# Nanobody designs against an RNA polymerase sigma-70 region 4 protein

The target was an RNA polymerase sigma-70 region 4 domain-containing protein from Selenomonas.

Target sequence: MTAKEYLRHIRDAESDLRSAEADYQRARDDVMNLKAIEYDKDKVSNSHIGDLSDAIAALEKYAERVNAKWDELIAMREEAKERIGEIADGRYREVLMRRYIWGESWEYIAVGMGYSFRQVTRLHGGALRAIAEKMS

Starting nanobody, numbered sequentially along the chain: QVQLQESGGGLVQPGGSLRLSCTASESIDDIVFMGWYRQISGKERELVARINIDFDIADYSDSVKGRFTITRDNTKNTVYLQMNSLKRGDTAVYYCNAYEYSNYQYQSIWGQGTQVTVSS

Modelled complex:
């Protein structure tokens, strides 16, 4: 796995977490809707009882996934921060922290560090090589 | 800066119950998880229970499932740990913990710890 792929996985994990949260929210809404039907006293069918049971099982599965995805994201970010912290060059550490940990745009990074875009791009290439040495 | 205030520990007989509380000093909007870890003498700190603040999803260690229940009071920035059917092996210092996510950074915030002693 390349250093750039490694750092992009943090973004993928954030997207996966948001998807898991959306799935959980939808599953919770399904349970709430089926429970609202149950409070309607006219009829509760066997298929309704089975549908509610299935919806509760799905909700439990998605709930486990939400917390698991948070654990994955936190672990990946903490590992990346630790590896970035081991890089000797302070400029390499700063560009990686700003881009991949703090989520800043390249334009904002250039302004904040006092560099041209070209200088930031070159610095980023060096920083990727430096973190790649910490990944073995 | 969020600070955590704990209460509710003490001495109890085996089979007894205690309720721990933990109150955050400020809004918990940036907090992902609140809950408890414990440190049994001579061992490392271990998860007991936690709750995902946004979704009220609770996790428990296997050793406490079915005996402990974590809940929260949304109006008071407070979580509670109801500890039932206590065993001598539950004797530990219990630490409230909050995982905060702010500005793309995660940090753990710890309470001072509260002693729970299960002894006849």

Nothing was measured in the lab; every structure and every effect described here is a computed prediction.

Design 1. Arg50Gly/Tyr101Gln gave a far poorer predicted binder than the starting nanobody, which remained the running best. Arg50, in the binder's CDR2, had formed a salt bridge with target Asp71, whereas Tyr101 in CDR3 had only grazed target Arg77. The variant could not be placed reliably on the target. Loss of the salt bridge seemed the likelier cause, although the two replacements were not separated.

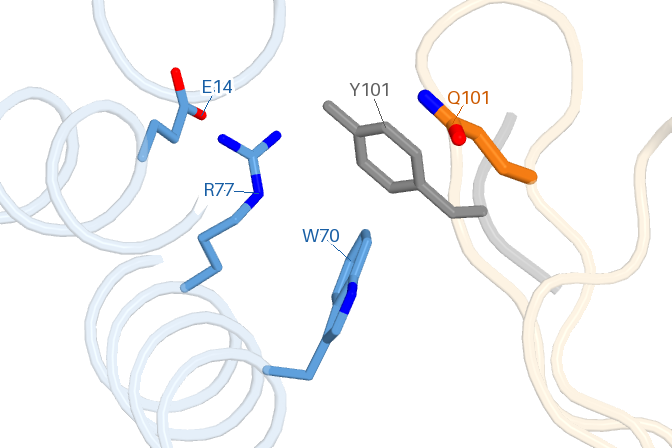
Tyr101Gln laid onto the earlier pose, with the old side chain in gray, the new one in orange, and target Glu14, Trp70 and Arg77 in blue. Dashes in these pictures mark polar contacts in a single prediction; a bond that most other predictions lack is treated as absent in the text.

Design 2. Tyr104Gln/Tyr106Phe, both in CDR3, was predicted to be strongly deleterious and was dropped. Tyr104 had rested on target Trp102, and Tyr106 against target Trp70, Ile74 and Arg77. Glutamine gave up an aromatic ring and phenylalanine only a hydroxyl, but no dependable pose emerged, so the contacts could not explain the size of the loss.

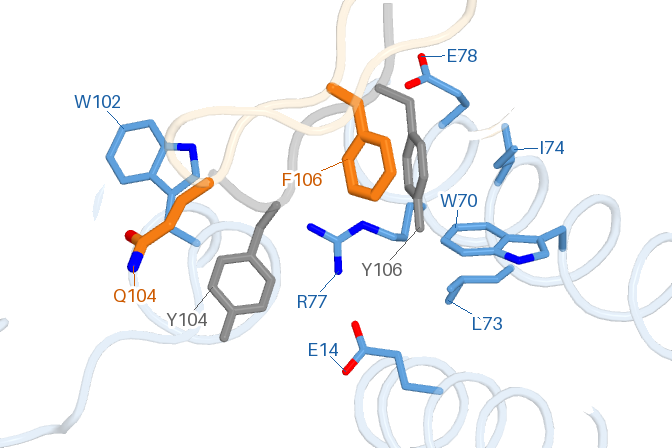
Tyr104Gln/Tyr106Phe on the earlier pose, with target Trp70, Ile74, Arg77 and Trp102.

Design 3. Tyr104Gly/Gln105Glu was predicted to be neutral, leaving the running best unchanged. Glycine surrendered most of the packing on target Trp102. Next door, Gln105 had only brushed that tryptophan, while the new glutamate formed a salt bridge with target Lys81. The added charge pair may have offset the missing ring, or neither may have mattered much.

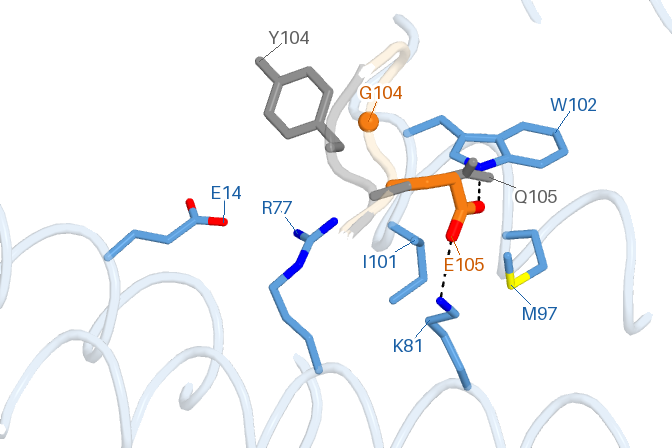
Tyr104Gly/Gln105Glu with target Arg77, Lys81 and Trp102.

Design 4. Asp59Asn/Tyr104Glu made a poorer predicted binder and was not kept. In CDR2, residue 59 still lay against target Asn67 but lost its hydrogen bond to it. The glutamate in CDR3 only skimmed the target's Trp102, Glu104 and Tyr108, and placing one carboxylate near another may have been unfavorable. The pose also shifted: binder Phe33 and Asn52 lost their contacts with Asn67, while hydrogen bonds appeared from the backbones of Phe55 and Ala58 to target Tyr24 and Asn67, respectively, and from Tyr106 to target Arg18.

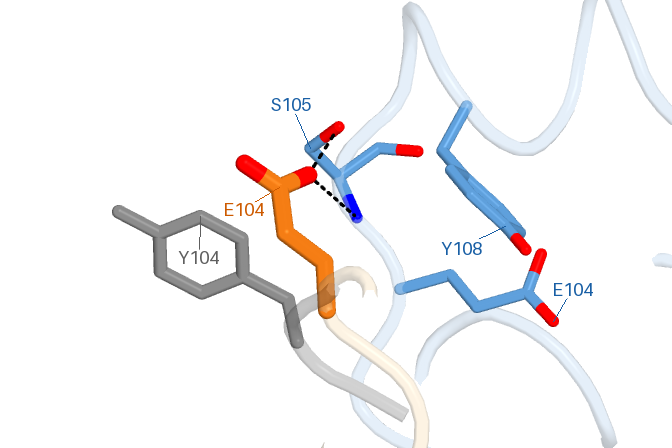
Binder Tyr104Glu with target Glu104, Ser105 and Tyr108, the old binder laid onto the new pose.

Design 5. With Arg50Val/Tyr106Glu, the nanobody was a far poorer predicted binder, and the starting sequence stood. Valine could not replace the salt bridge to target Asp71, and glutamate put a charge where a ring had covered target Trp70, Ile74 and Arg77. Either change could have been costly, and there was no trustworthy complex with which to tell them apart.

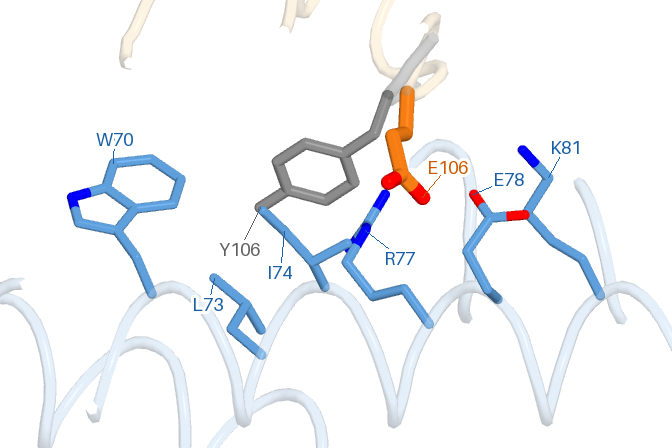
Tyr106Glu on the earlier pose, with target Trp70, Ile74 and Arg77.

Design 6. Gln105Val/Tyr106Leu left predicted binding about the same and was not carried forward. Val105 made only glancing contact with target Arg77 and Trp102. Leu106 held on to target Ile74 and Arg77 but no longer reached Trp70, against which binder Tyr101 now settled. A ring at 106 was thus dispensable here, perhaps because leucine and Tyr101 shared its job.

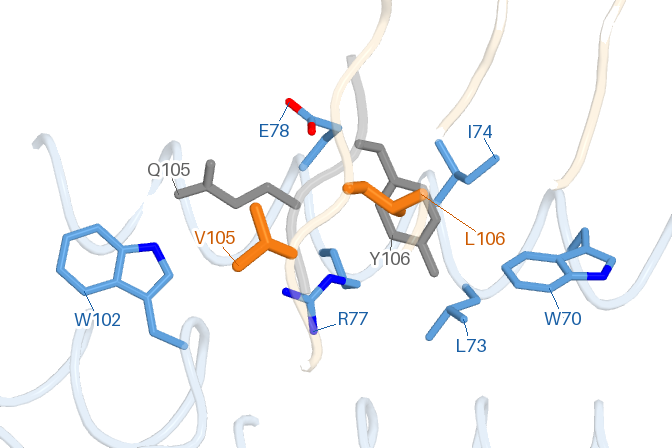
Gln105Val/Tyr106Leu with target Trp70, Ile74, Arg77 and Trp102.

Design 7. Arg50Glu/Tyr104Trp was predicted to be severely deleterious and was discarded. The charge reversal replaced the partner of target Asp71 with a side chain expected to repel it, and tryptophan added bulk where Tyr104 had met target Trp102. No convincing binding mode was found. The result fitted a need for Arg50, though the tryptophan could have contributed.

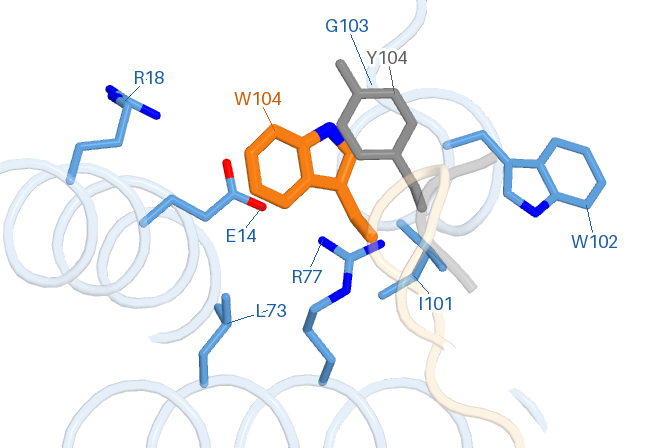
Tyr104Trp on the earlier pose, with target Arg18, Arg77, Ile101 and Trp102.

Design 8. Phe55Leu/Ala58Leu, both in CDR2, produced a better predicted binder and became the running best. Leu55 kept the phenylalanine's contacts with target Glu21 and Tyr24 and added Gln25, suggesting that a branched aliphatic side chain fitted this helix well. Leu58 lightly touched target Asn67, where alanine had made no lasting contact. Nearby, Arg50 gained a hydrogen bond to the Asn67 backbone, while Asn52 and Asp59 lost their hydrogen bonds to that residue and Phe33 its packing on it. Asp59 also came close to the like-charged target Asp71. With so much rearranged, neither replacement could take the credit alone.

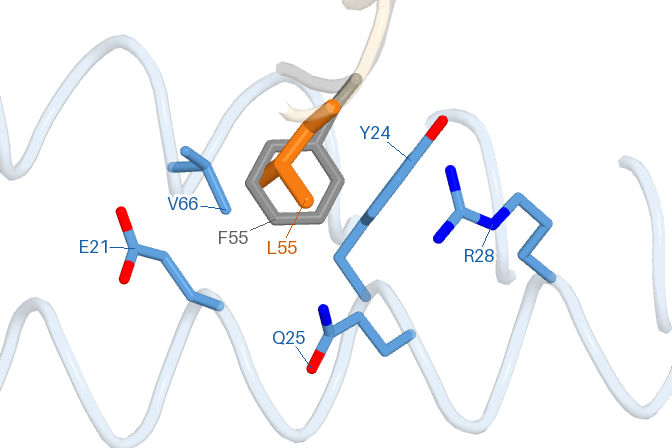
Phe55Leu with target Glu21, Tyr24 and Gln25.

Design 9. Phe33Leu/Gln105Asp was predicted to be beneficial, and both replacements joined the running best. In CDR1, Leu33 sat on target Trp70 as phenylalanine had. Where Gln105 had scarcely reached target Trp102, aspartate packed against it and formed a salt bridge with target Arg77. Hydrogen bonds appeared from the Leu58 backbone to target Asn67 and from Tyr106 to target Arg18, while Arg50 lost its bond to the Asn67 backbone. The new charge pair was a plausible source of the gain, but it was not tested apart from Leu33.

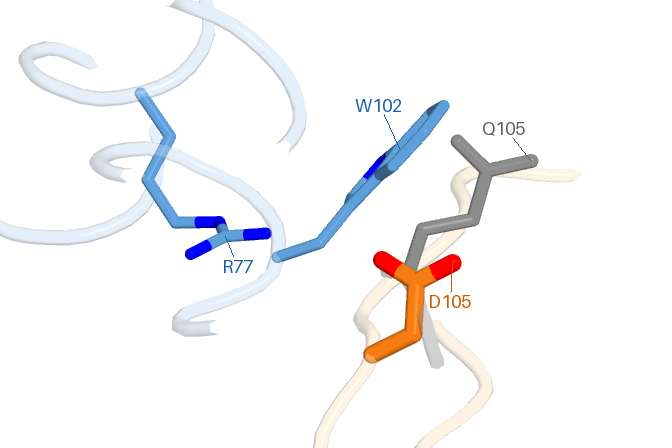
Gln105Asp with target Arg77 and Trp102.

Design 10. Leu58Val/Tyr99Trp was neither a better nor a poorer predicted binder, so the running best stayed. Valine preserved the hydrogen bond to target Asn67, as was reasonable for a bond made by the backbone. In CDR3, Tyr99 had lain on target Trp70 and Ile74, whereas tryptophan lay on Ile74 and Glu78, and binder Tyr104 regained its packing on target Trp102. This looked like an even exchange of surfaces.

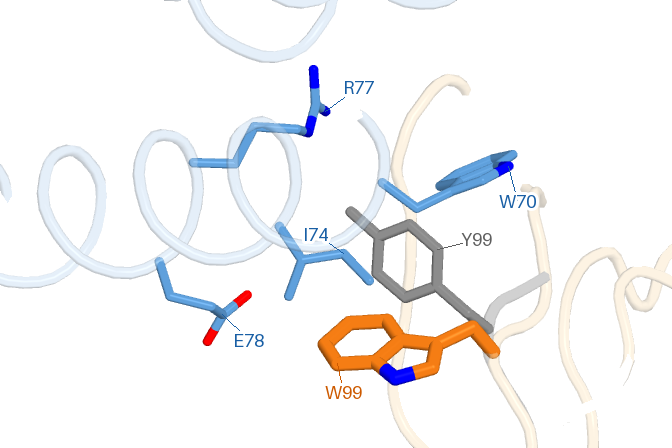
Tyr99Trp with target Trp70, Ile74 and Glu78.

Design 11. Leu33Gln/Ile57Tyr was predicted to be deleterious and was set aside. Residue 33 traded packing on target Trp70 for a hydrogen bond to Asn67. Ile57 in CDR2 had nestled among target Tyr24, Ala63 and Val66; tyrosine kept only Ala63 of these, while contacting and hydrogen-bonding to Glu64. Binder Leu55 picked up Ala63 and Val66, and Asn52 bonded to Asn67, but Leu58 and Asp59 lost their hold on that asparagine. The new polar contacts apparently did not repay the lost nonpolar packing.

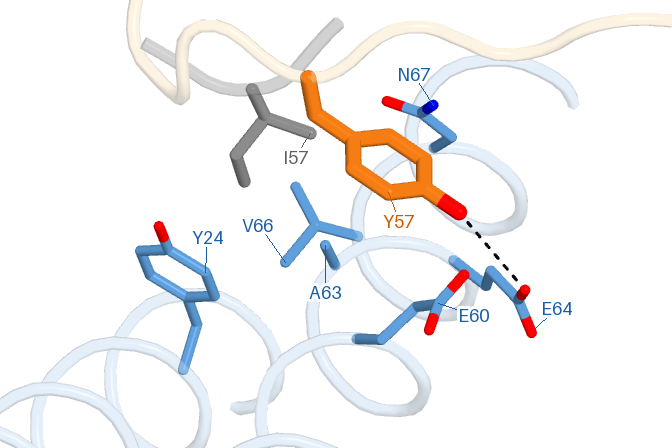
Ile57Tyr with target Tyr24, Ala63, Glu64 and Val66.

Design 12. Asn52Asp/Tyr106Asp yielded a far poorer predicted binder and went no further. Asn52 in CDR2 had only brushed target Val66 and Trp70, but Tyr106 had leaned on target Trp70 and Arg77 and hydrogen-bonded to Arg18. The nanobody now adopted a different pose, with Asp106 paired with target Lys4 and Asp52 just reaching target Tyr92. Together with design 5, this suggested that an acid was a poor substitute for the packing at 106, although neither design isolated it.

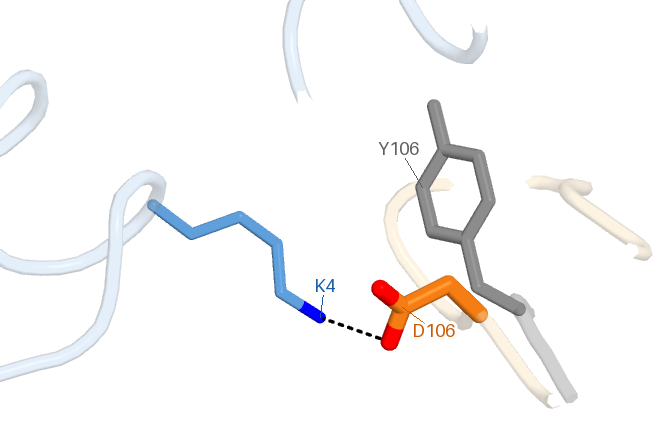
Tyr106Asp with target Lys4, the old binder laid onto the new pose.

Design 13. For Arg50His/Tyr99Trp, the predicted effect was strongly deleterious, and the running best was retained. The replacements removed the arginine paired with target Asp71 and the tyrosine on target Trp70 and Ile74, and no reliable pose remained. Because Trp99 had been tolerated in design 10, His50 was the likely culprit. Histidine, shorter than arginine and mostly uncharged, would be a weak partner for the aspartate.

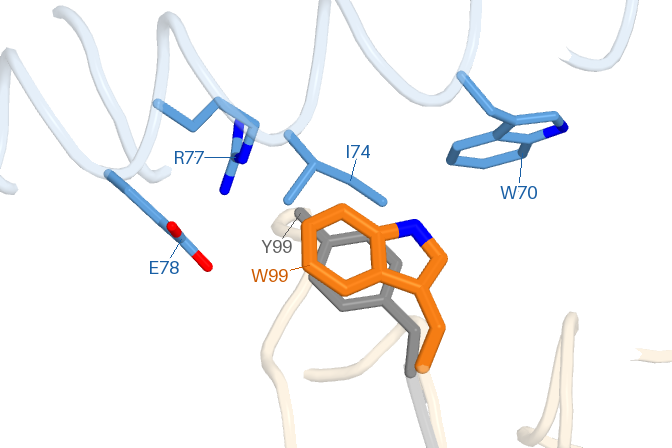
Tyr99Trp on the earlier pose, with target Trp70, Ile74, Arg77 and Glu78.

Design 14. Asn103Gly/Ser108Asn, both in CDR3, gave a better predicted binder, which took over as the running best. Residue 103 made no persistent target contact before or after, and Asn108 only grazed target Ile74 and Glu78, which serine had not steadily reached. Binder Tyr104 came to rest on target Trp102. The direct contacts explained little; glycine may have let the loop settle more comfortably, but that remained a guess.

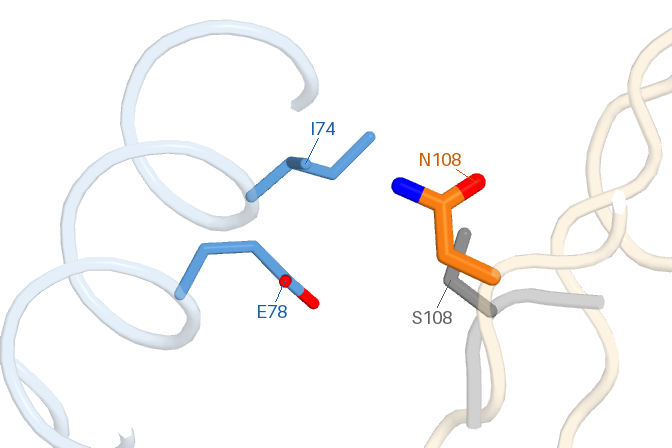
Ser108Asn with target Ile74 and Glu78.

Design 15. Arg50Tyr/Asn108His was a far poorer predicted binder and was rejected. Asn108 had made only marginal contact with target Ile74 and Glu78, whereas Arg50 had still held the salt bridge to target Asp71. Tyrosine offered bulk without positive charge, and as with every other replacement of this arginine, the complex could not be modelled with confidence.

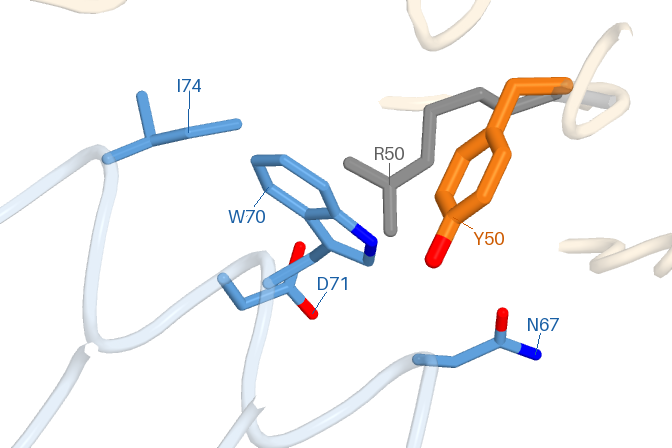
Arg50Tyr on the earlier pose, with target Asn67, Trp70, Asp71 and Ile74.

Design 16. Asp105Glu/Tyr106Trp was predicted to be deleterious and was not adopted. In the running best, Asp105 formed salt bridges with target Arg77 and Lys81 and both packed on and hydrogen-bonded to Trp102; the longer glutamate kept only the packing. Trp106 retained target Trp70 and Arg77 and added Trp102, but lost the tyrosine's hydrogen bond to Arg18 and its backbone bond to Lys81. Binder Tyr99 gained a hydrogen bond to Arg77, while Tyr104 came off Trp102. The larger pair seemed to upset a polar network that depended on close fit.

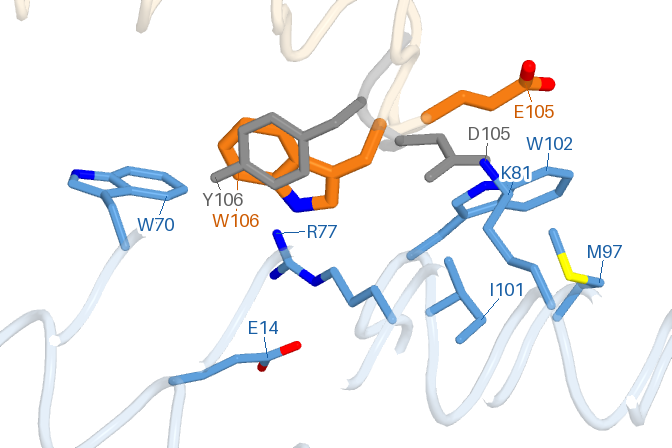
Asp105Glu/Tyr106Trp with target Trp70, Arg77, Lys81 and Trp102.

The best overall was design 14, carrying Phe33Leu/Phe55Leu/Ala58Leu/Asn103Gly/Gln105Asp/Ser108Asn. It was a far better predicted binder than the starting nanobody, with a confidently modelled interface.

Final sequence: QVQLQESGGGLVQPGGSLRLSCTASESIDDIVLMGWYRQISGKERELVARINIDLDILDYSDSVKGRFTITRDNTKNTVYLQMNSLKRGDTAVYYCNAYEYSGYDYQNIWGQGTQVTVSS

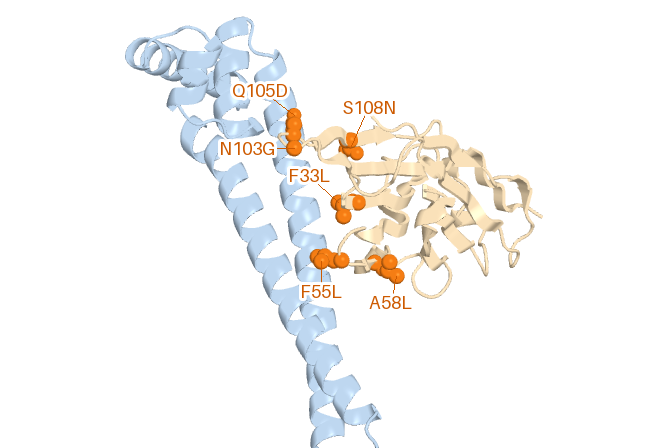
The whole final complex, with the target in pale blue, the binder in pale orange and the side chains that differ from the start as orange spheres.

The predictions favored a binder with nonpolar cover over the target's helices and well-placed complementary charges. The clearest preference was for Arg50 opposite target Asp71: every design that replaced it fared far worse, though each carried a second replacement. A short acid at binder position 105 suited target Arg77, Lys81 and Trp102. Binder Val32, Leu33, Tyr99 and Tyr106 covered target Trp70, with Tyr106 also hydrogen-bonding to Arg18, and Tyr104 lay on Trp102. In CDR2, aliphatic side chains at 55 and 57 suited the patch around target Tyr24, while position 58 bound Asn67 through its backbone and accepted leucine or valine.

The predictions argued against giving up Arg50 or putting an acid at 106. They also disfavored the pairs Gln33 with Tyr57, Asn59 with Glu104, Gln104 with Phe106, and Glu105 with Trp106. Since all replacements came in pairs, these preferences were firmer for the combinations than for any single side chain.